# Mutating an antibody Fv against a Bacteroidota anti-sigma factor

The target, an anti-sigma factor from Bacteroidota or possibly one domain of it: MKEDYIYIIEEYLNNNLSSNERTKVEQLLKTDKDFSNKLYLTKDLNEKLSNRKTREFYLNLKKMSQT

The starting Fv: VH: EVQLVESGGGLVQPGGSLRLSCAASGFTLNNYWIHWVRQAPGKGLEWIGEINPSDDEINVHEKFKDRFTISVDKAKNSAYLQMNSLRAEDTAVYYCTRIAKRPLRRGAMDVWGQGTLVTVSS VL: DIQLTQSPSSLSASVGDRVTITCRASESVERGVINLLQWYQQKPGKAPKLLIYAADHLESGVPSRFSGSGSGTDFTLTISSLQPEDFATYYCQQSYSGITFGQGTKLEIK

This is the structural model for those sequences.
């Protein structure tokens, strides 16, 4: 269940969520501190880690955990 | 062009066996879950099972588990459905289909083959 | 298995009508904020065609008159202005726990 939220953060940050899904994420940001912290950490890392190899490595680790 | 093509259907007697093939072109099977779905004449869609070619994880619905098996041949970019101990109620069009390994697309069968007809009759 | 019940089982409508088909799941199909529910169109003698994934995401190449909505256990497929080529059977499908399909809704055009 927490792993599902990690993938939702990336989809949110990449503007791939529907309007309904985005609204639910924005409600979570207001009400779930752990989710909010993870989202802003991910956003900060993405902005600082513009190197393509580092980003691809991070994404591959996420894919490996999704089964 | 992305395609799935089923083959191997035909007429078989009750108790017989049949192997269906699903040939993929325009994409690599490794990047997708491959699913089998059937449809009896005039009836709805029924899920049979799936395989993840990258790690050979296989899930077959309990209804079929004792009689049907799923496999993949990565070199031929093909998946297979082995059907044993066939019964009249197995008469159906059999489809293969794919699901991308992306969270938003979990369960979304975006490419289907044309289907292959299996008729089980004396 | 999660049962999906579609309503109605069949309907007739005229070109230009707004058509609504519902799908009710026996238990929630929401994982995180994603509803794991798909809609398919199937014409006679043809394979199903994906219309909607994750409840409200329109598949590429599908006309914008098709839309999906709903959350949890209750979902709706809407065709905003029915066209002659929309004559088909429509299926919902869940992927939250295994995979199951609804029984189908046959849409006939008057």
């Amino acid at each position: 269940m927490k792993e599902d939220y990690i993938y939702i953060i990336e989809e949110y940050l990449n503007n791939n969520l529907s309007s309904n899904e985005r609204t639910k994420v924005e409600q979570l940001l207001k009400t779930d501190k752990d989710f909010s912290n993870k989202l802003y950490l991910t956003k900060d890392l993405n902005e600082k880690l513009s190197n393509r190899k580092t980003r691809e490595f991070y994404l591959n680790l996420k894919k490996m955990s999704q089964t | 062009e992305v395609q799935l093509v089923e083959s191997g259907g035909g007429l078989v007697q009750p108790g017989g066996s049949l192997r269906l093939s699903c040939a993929a072109s325009g994409f690599t099977l490794n990047n997708y879950w491959i699913h089998w779905v059937r449809q009896a004449p005039g009836k709805g869609l029924e899920w049979i099972g799936e395989i993840n070619p990258s790690d050979d994880e296989i899930n077959v619905h309990e209804k079929f588990k004792d009689r049907f098996t799923i496999s993949v041949d990565k070199a031929k970019n093909s998946a297979y459905l082995q059907m044993n101990s066939l019964r009249a109620e197995d008469t159906a069009v059999y489809y293969c289909t794919r699901i991308a390994k992306r969270p938003l697309r979990r369960g979304a069968m975006d490419v289907w083959g044309q289907g292959t007809l299996v008729t089980v009759s004396s | 298995d999660i049962q999906l019940t579609q309503s109605p089982s069949s309907l007739s409508a005229s070109v230009g009508d707004r058509v609504t088909i519902t799908c009710r799941a026996s238990e929630s199909v929401e994982r995180g904020v994603i509803n794991l529910l798909q809609w398919y169109q199937q014409k006679p003698g043809k394979a199903p065609k994906l219309l909607i994934y994750a409840a409200d995401h329109l598949e590429s190449g599908v006309p914008s008159r098709f839309s999906g909505s709903g959350s949890g256990t209750d979902f709706t497929l809407t065709i905003s202005s029915l066209q002659p080529e929309d004559f088909a059977t429509y299926y919902c499908q869940q992927s939250y726990s295994g995979i199951t399909f609804g029984q189908g809704t046959k849409l006939e055009i008057k």

The site is mostly helical, running from Glu3 to Glu11 and from Asn20 to Leu28, with Met1 and Asn16 to Ser18 in loops. CDR-H3 meets Tyr7, Glu11 and Asn16; CDR-L1 covers Asp4, Ile8, Lys24 and Val25; and CDR-L2 lies against Leu17, Ser18 and Glu21.

Antibody residues are marked VH or VL and numbered sequentially along each chain; unmarked residues are the target's. Each variant is built on the incumbent, the best design so far, and compared with it. All structures and outcomes are computed, and none has been checked by experiment.

## 1. VL Ile34Pro

VL Ile34, in CDR-L1, rests against Ile8. Proline here ranks worse, and the model cannot place the antibody reliably. Losing a hydrophobic contact and constraining the backbone could both contribute.

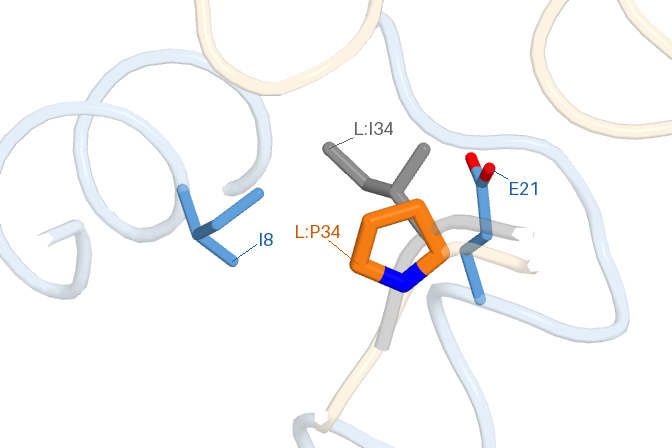
VL Ile34Pro beside Ile8 and Glu21, with the old side chain gray, the new one orange and target residues blue. Here and below, any dashes link polar atoms that lie close in one sampled model; the text counts only contacts that most of the models share.

## 2. VH Pro103Ile

VH Pro103, in CDR-H3, lies against Tyr7. Isoleucine is predicted to be highly advantageous, and this variant becomes the incumbent. The new side chain keeps Tyr7 and reaches Asp4, while VL Arg31 shifts its packing from Asp4 to Met1. A longer, branched hydrophobe probably covers this helix face more fully.

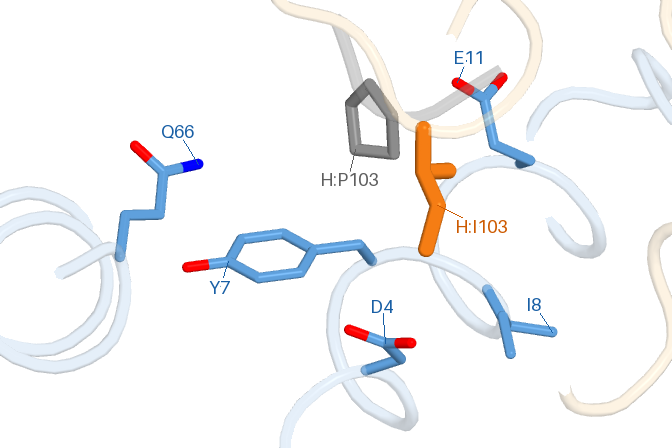
VH Pro103Ile with Asp4, Tyr7, Ile8 and Glu11.

## 3. VL Gly32Phe/Ala54Thr

VL Gly32 in CDR-L1 only grazes Met1, as VL Ala54 in CDR-L2 does Glu21. The pair comes out behind in the prediction. The phenylalanine reaches Tyr5, Ile8, Leu28 and Phe35, and the threonine stays peripheral, but framework VL Ser71 loses its hydrogen bond to Lys24. The ring may be too bulky, though either mutation could be responsible.

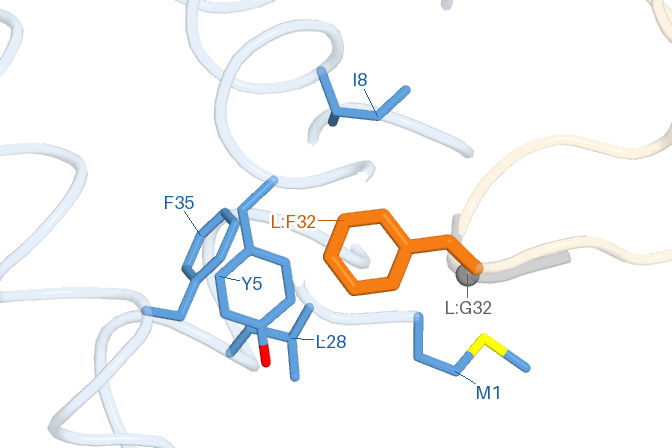
VL Gly32Phe among Met1, Tyr5, Ile8, Leu28 and Phe35.

## 4. VH Leu104Lys/Arg106His

In CDR-H3, VH Leu104 sits against Glu11, Asn16 and Leu17, while VH Arg106 brushes Asp4. By the model, this variant is far less likely to bind, and its pose is uncertain. Lysine might seem suited to Glu11, but leucine's nonpolar packing may matter more; the histidine's share is unknown.

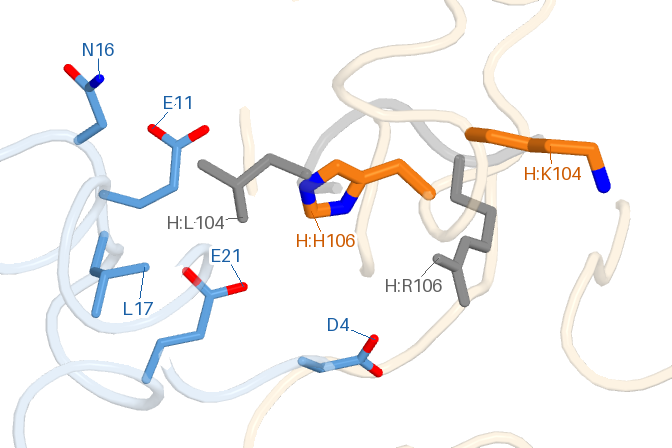
VH Leu104Lys/Arg106His laid onto the earlier pose, with Asp4, Glu11, Asn16, Leu17 and Glu21.

## 5. VL His57Leu

VL His57, in CDR-L2, contacts Leu17, Ser18 and Glu21, and hydrogen-bonds to the last. Leucine is predicted to be very damaging. The pose shifts, putting the leucine against Asn20, Glu21 and Lys24, while VH Leu104 abandons Glu11, Asn16 and Leu17 for Glu21. Histidine's hydrogen bond, which leucine cannot make, plausibly helps hold the original register.

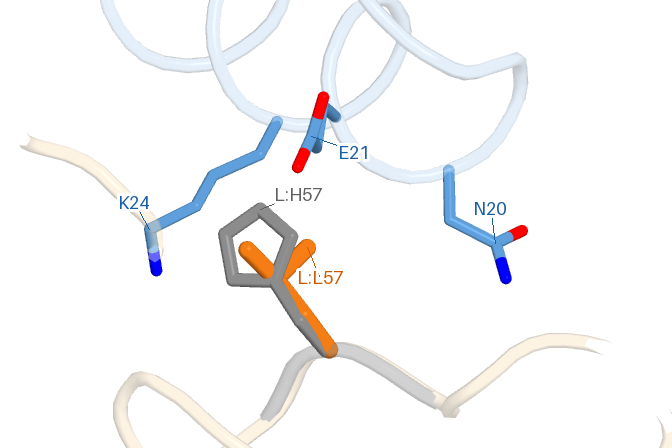
VL His57Leu with Asn20, Glu21 and Lys24, the old binder laid onto the new pose.

## 6. VH Arg102Asn/Leu104Arg

VH Arg102, in CDR-H3, forms a salt bridge with Glu11, next to where VH Leu104 meets Asn16 and Leu17. The double mutation ranks far worse and yields no dependable pose. A positive charge again replaces the leucine, which suggests a poor fit there, but the salt bridge partner goes too.

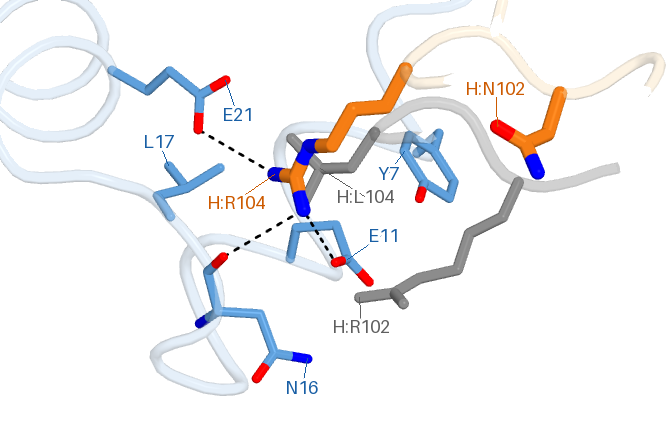
VH Arg102Asn/Leu104Arg near Tyr7, Glu11, Asn16, Leu17 and Glu21.

## 7. VL Glu59Gln

VL Glu59, in CDR-L2, has no lasting contact with the target. Removing its charge is predicted to be harmless but no advance, so the incumbent stays. The glutamine is equally detached, which probably explains the indifference, although VL Arg31 resumes packing against Asp4.

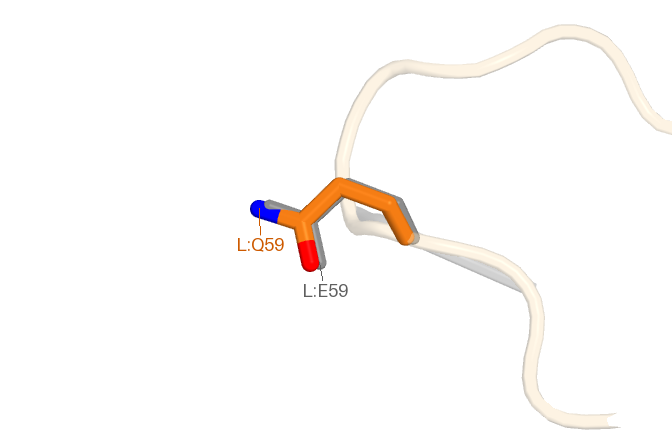
VL Glu59Gln, with no target residue close enough to draw.

## 8. VL Gly32Val/Tyr96Arg

VL Gly32 skims Met1, and VL Tyr96, in CDR-L3, makes no consistent contact. This variant comes out ahead in the prediction, and both mutations are carried forward. Valine nestles against Met1, Tyr5 and Ile8, whereas the arginine only brushes Met1. Filling that hydrophobic patch is the likelier explanation, though the two are not separated.

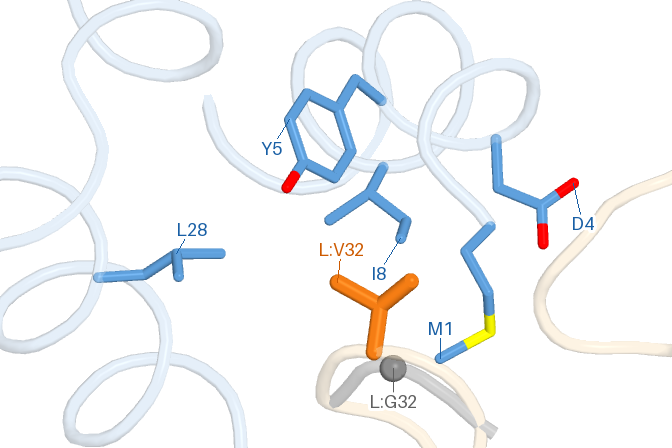
VL Gly32Val with Met1, Asp4, Tyr5, Ile8 and Leu28.

## 9. VH Asp55Glu / VL Leu36Tyr

Neither VH Asp55 in CDR-H2 nor VL Leu36 in CDR-L1 steadily touches the target. Together the mutations are predicted to be helpful, giving a new incumbent. Both replacements also stay clear of the target, while VL Val33 regains contact with Ile8. Direct contacts do not explain the gain; an effect on loop shape is possible.

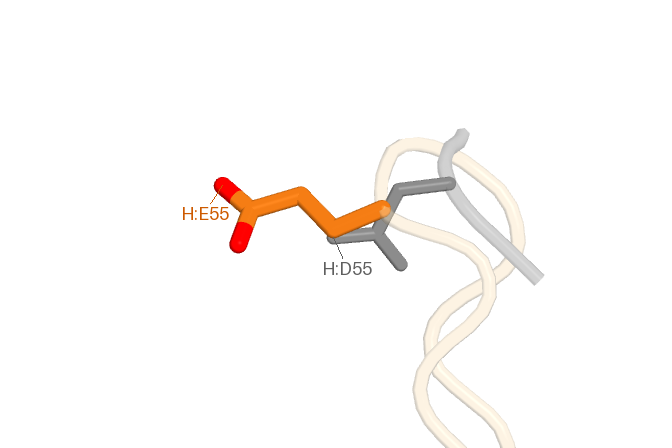
VH Asp55Glu, with no target residue in drawing range.

## 10. VL Val33Pro

VL Val33, in CDR-L1, bridges Ile8, Lys24 and Val25. With proline, the model finds binding less likely. Those contacts survive and Glu21 is added, but VL Arg31 loses its Glu3 salt bridge and Asp4 packing, and VH Ile103 loses Glu11. The constrained backbone may displace its neighbors.

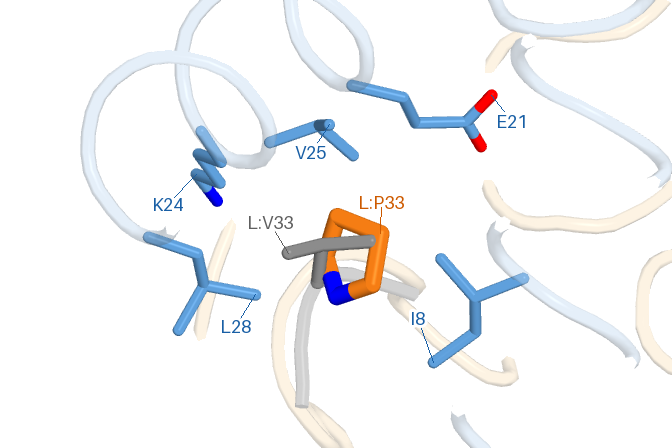
VL Val33Pro among Ile8, Glu21, Lys24, Val25 and Leu28.

## 11. VH Leu104Ser / VL Asn35Tyr

VH Leu104 covers Glu11, Asn16 and Leu17, and VL Asn35, in CDR-L1, just reaches Lys24. The combination falls far behind in the prediction, with no reliable placement. Serine is probably too small and polar to stand in for leucine, and tyrosine may crowd the interface.

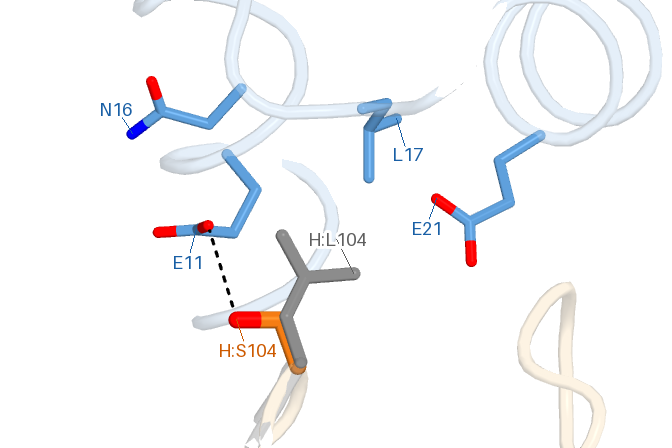
VH Leu104Ser beside Glu11, Asn16, Leu17 and Glu21.

## 12. VL Val32Gly/Ala54Glu

VL Val32 occupies the patch of Met1, Tyr5 and Ile8, and VL Ala54 lies at the edge of Glu21. The change is predicted to be severely harmful, and the pose is unresolved. Glycine would vacate the patch, while glutamate would add negative charge near Glu21, already close to VL Asp56. Either could contribute.

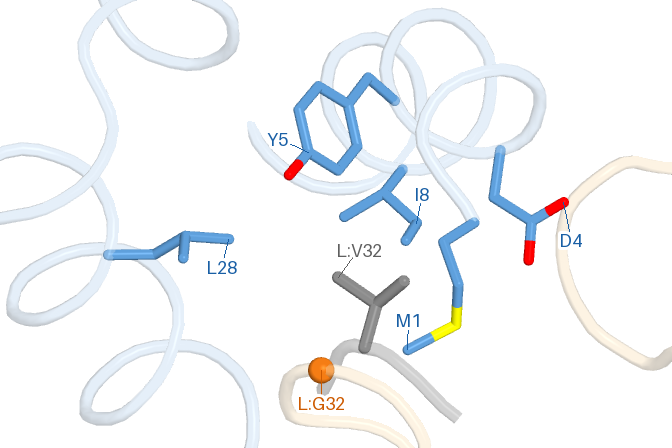
VL Val32Gly laid onto the earlier pose, with Met1, Asp4, Tyr5, Ile8 and Leu28.

## 13. VH Arg102Val

This time VH Arg102, the salt bridge partner of Glu11, changes alone. Valine is predicted to be tolerated, ranking about level with the incumbent, which stays. It scarcely reaches Glu11, and VH Ile103 loses Ile8. The salt bridge thus seems dispensable, pointing to VH Leu104Arg as the likelier problem in variant 6.

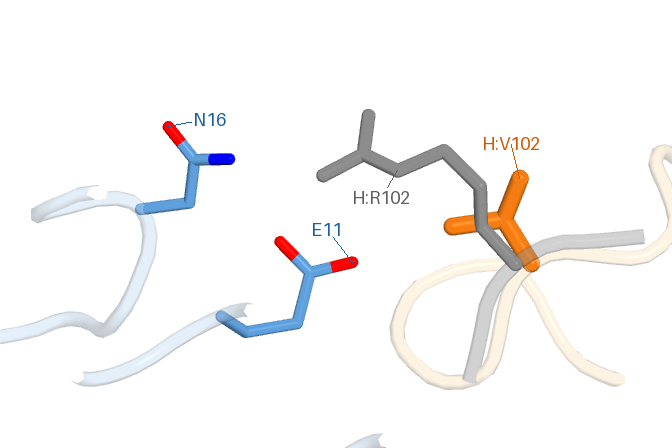
VH Arg102Val near Glu11 and Asn16.

## 14. VH Ile103Val / VL Val32Gly

VH Ile103 now spans Asp4, Tyr7, Ile8 and Glu11, and VL Val32 meets Met1, Tyr5 and Ile8. Shortening both ranks worse. The valine keeps only Tyr7 and Glu11, the glycine merely skims Met1 and Ile8, and VL Arg31 stops packing against Asp4. Thinner coverage around Ile8 is a plausible cause.

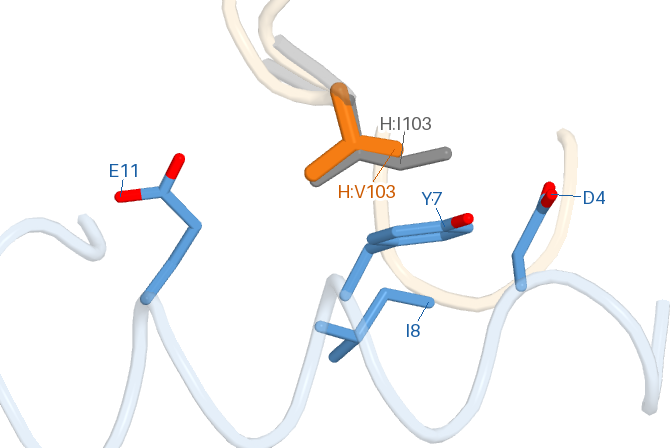
VH Ile103Val with Asp4, Tyr7, Ile8 and Glu11.

## 15. VH Arg102Tyr / VL Val32Met

VH Arg102 pairs with Glu11, while VL Val32 sits on Met1, Tyr5 and Ile8. The model makes this variant much less likely to bind. Tyrosine finds no stable partner, and methionine trades Met1 for Phe35. VL Val33 loses Ile8, VH Ile103 loses Glu11, and VL Arg31 loses its Glu3 bridge. Like phenylalanine earlier, methionine may be too large, but the tyrosine cannot be cleared.

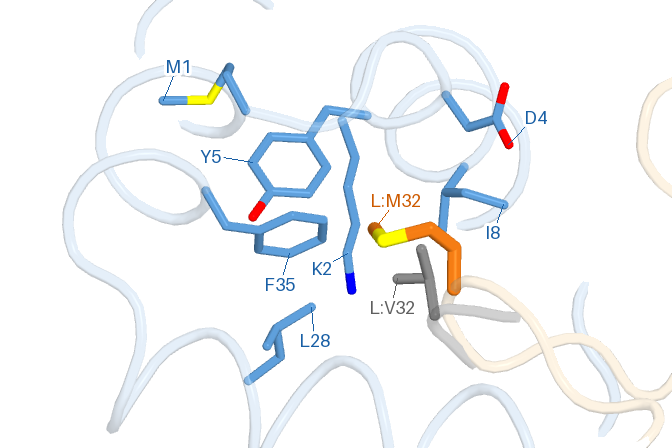
VL Val32Met with Met1, Asp4, Tyr5, Ile8, Leu28 and Phe35.

## 16. VH Arg106Ile / VL Ile34Leu

VH Arg106 lightly touches Asp4, and VL Ile34 now only grazes Ile8 and Glu21. The pair is predicted to be strongly damaging. Both new residues contact Tyr7, and the leucine also presses on Ile8 and Glu21. However, VH Ile103 loses Glu11, VL Arg31 its Glu3 bridge, and VL Asp56 its hydrogen bond to Asn20. The added packing seems to unsettle the surrounding fit.

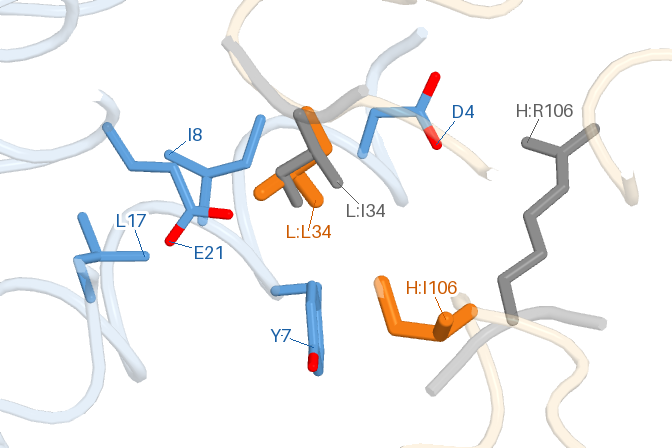
VH Arg106Ile / VL Ile34Leu with Asp4, Tyr7, Ile8, Leu17 and Glu21.

## 17. VL Asn35Trp/His57Leu

VL Asn35 sits at the fringe of Lys24, while VL His57 lies along Leu17 and Ser18 and hydrogen-bonds to Glu21. This variant ranks far worse, and no trustworthy pose emerges. VL His57Leu was already very damaging alone in the prediction, so the tryptophan's effect cannot be judged.

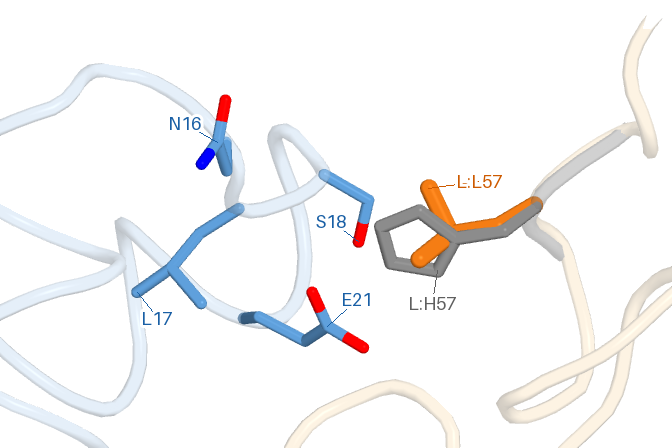
VL His57Leu laid onto the earlier pose, with Asn16, Leu17, Ser18 and Glu21.

## The final design

The best design overall is variant 9: VH: EVQLVESGGGLVQPGGSLRLSCAASGFTLNNYWIHWVRQAPGKGLEWIGEINPSEDEINVHEKFKDRFTISVDKAKNSAYLQMNSLRAEDTAVYYCTRIAKRILRRGAMDVWGQGTLVTVSS VL: DIQLTQSPSSLSASVGDRVTITCRASESVERVVINYLQWYQQKPGKAPKLLIYAADHLESGVPSRFSGSGSGTDFTLTISSLQPEDFATYYCQQSRSGITFGQGTKLEIK

It carries VH Asp55Glu/Pro103Ile and VL Gly32Val/Leu36Tyr/Tyr96Arg. It ranks far better than the start, and its interface is predicted with confidence.

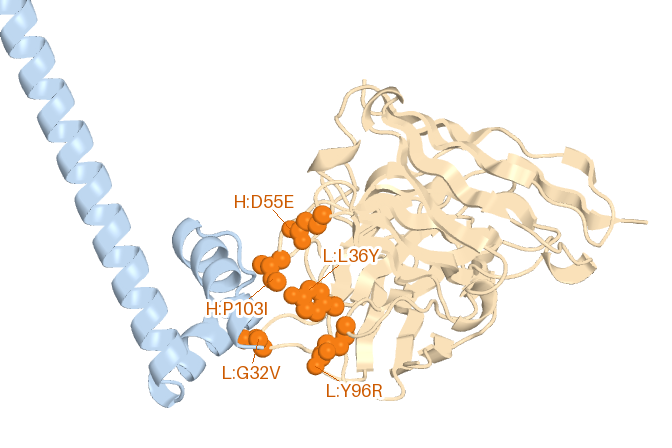
The final complex, with the target pale blue, the binder pale orange and side chains that differ from the start as orange spheres.

## What this target wants

The predictions favor medium-sized hydrophobic side chains around Tyr7 and Ile8. Isoleucine at VH 103 has the clearest support, since its gain comes from a single mutation. Valine suits VL 33, against Ile8, Lys24 and Val25. Valine at VL 32, against Met1, Tyr5 and Ile8, and leucine at VH 104, against Glu11, Asn16 and Leu17, also look preferred, although both were only ever changed alongside other residues.

Around that core, the model favors histidine at VL 57, hydrogen-bonded to Glu21. The final pose also has VL Arg31 paired with Glu3 and Asp4, VL Glu30 and VL Ser71 engaging Lys24, and VL Asp56 bonded to Ser18 and Asn20, none of them tested by mutation. VH 102 accepts valine and VL 59 glutamine.

The predictions argue against proline at VL 33 or 34 and leucine at VL 57. More tentatively, they disfavor charged or small polar residues at VH 104 and bulky ones at VL 32. Extra contacts are not enough when they cost the neighboring residues theirs.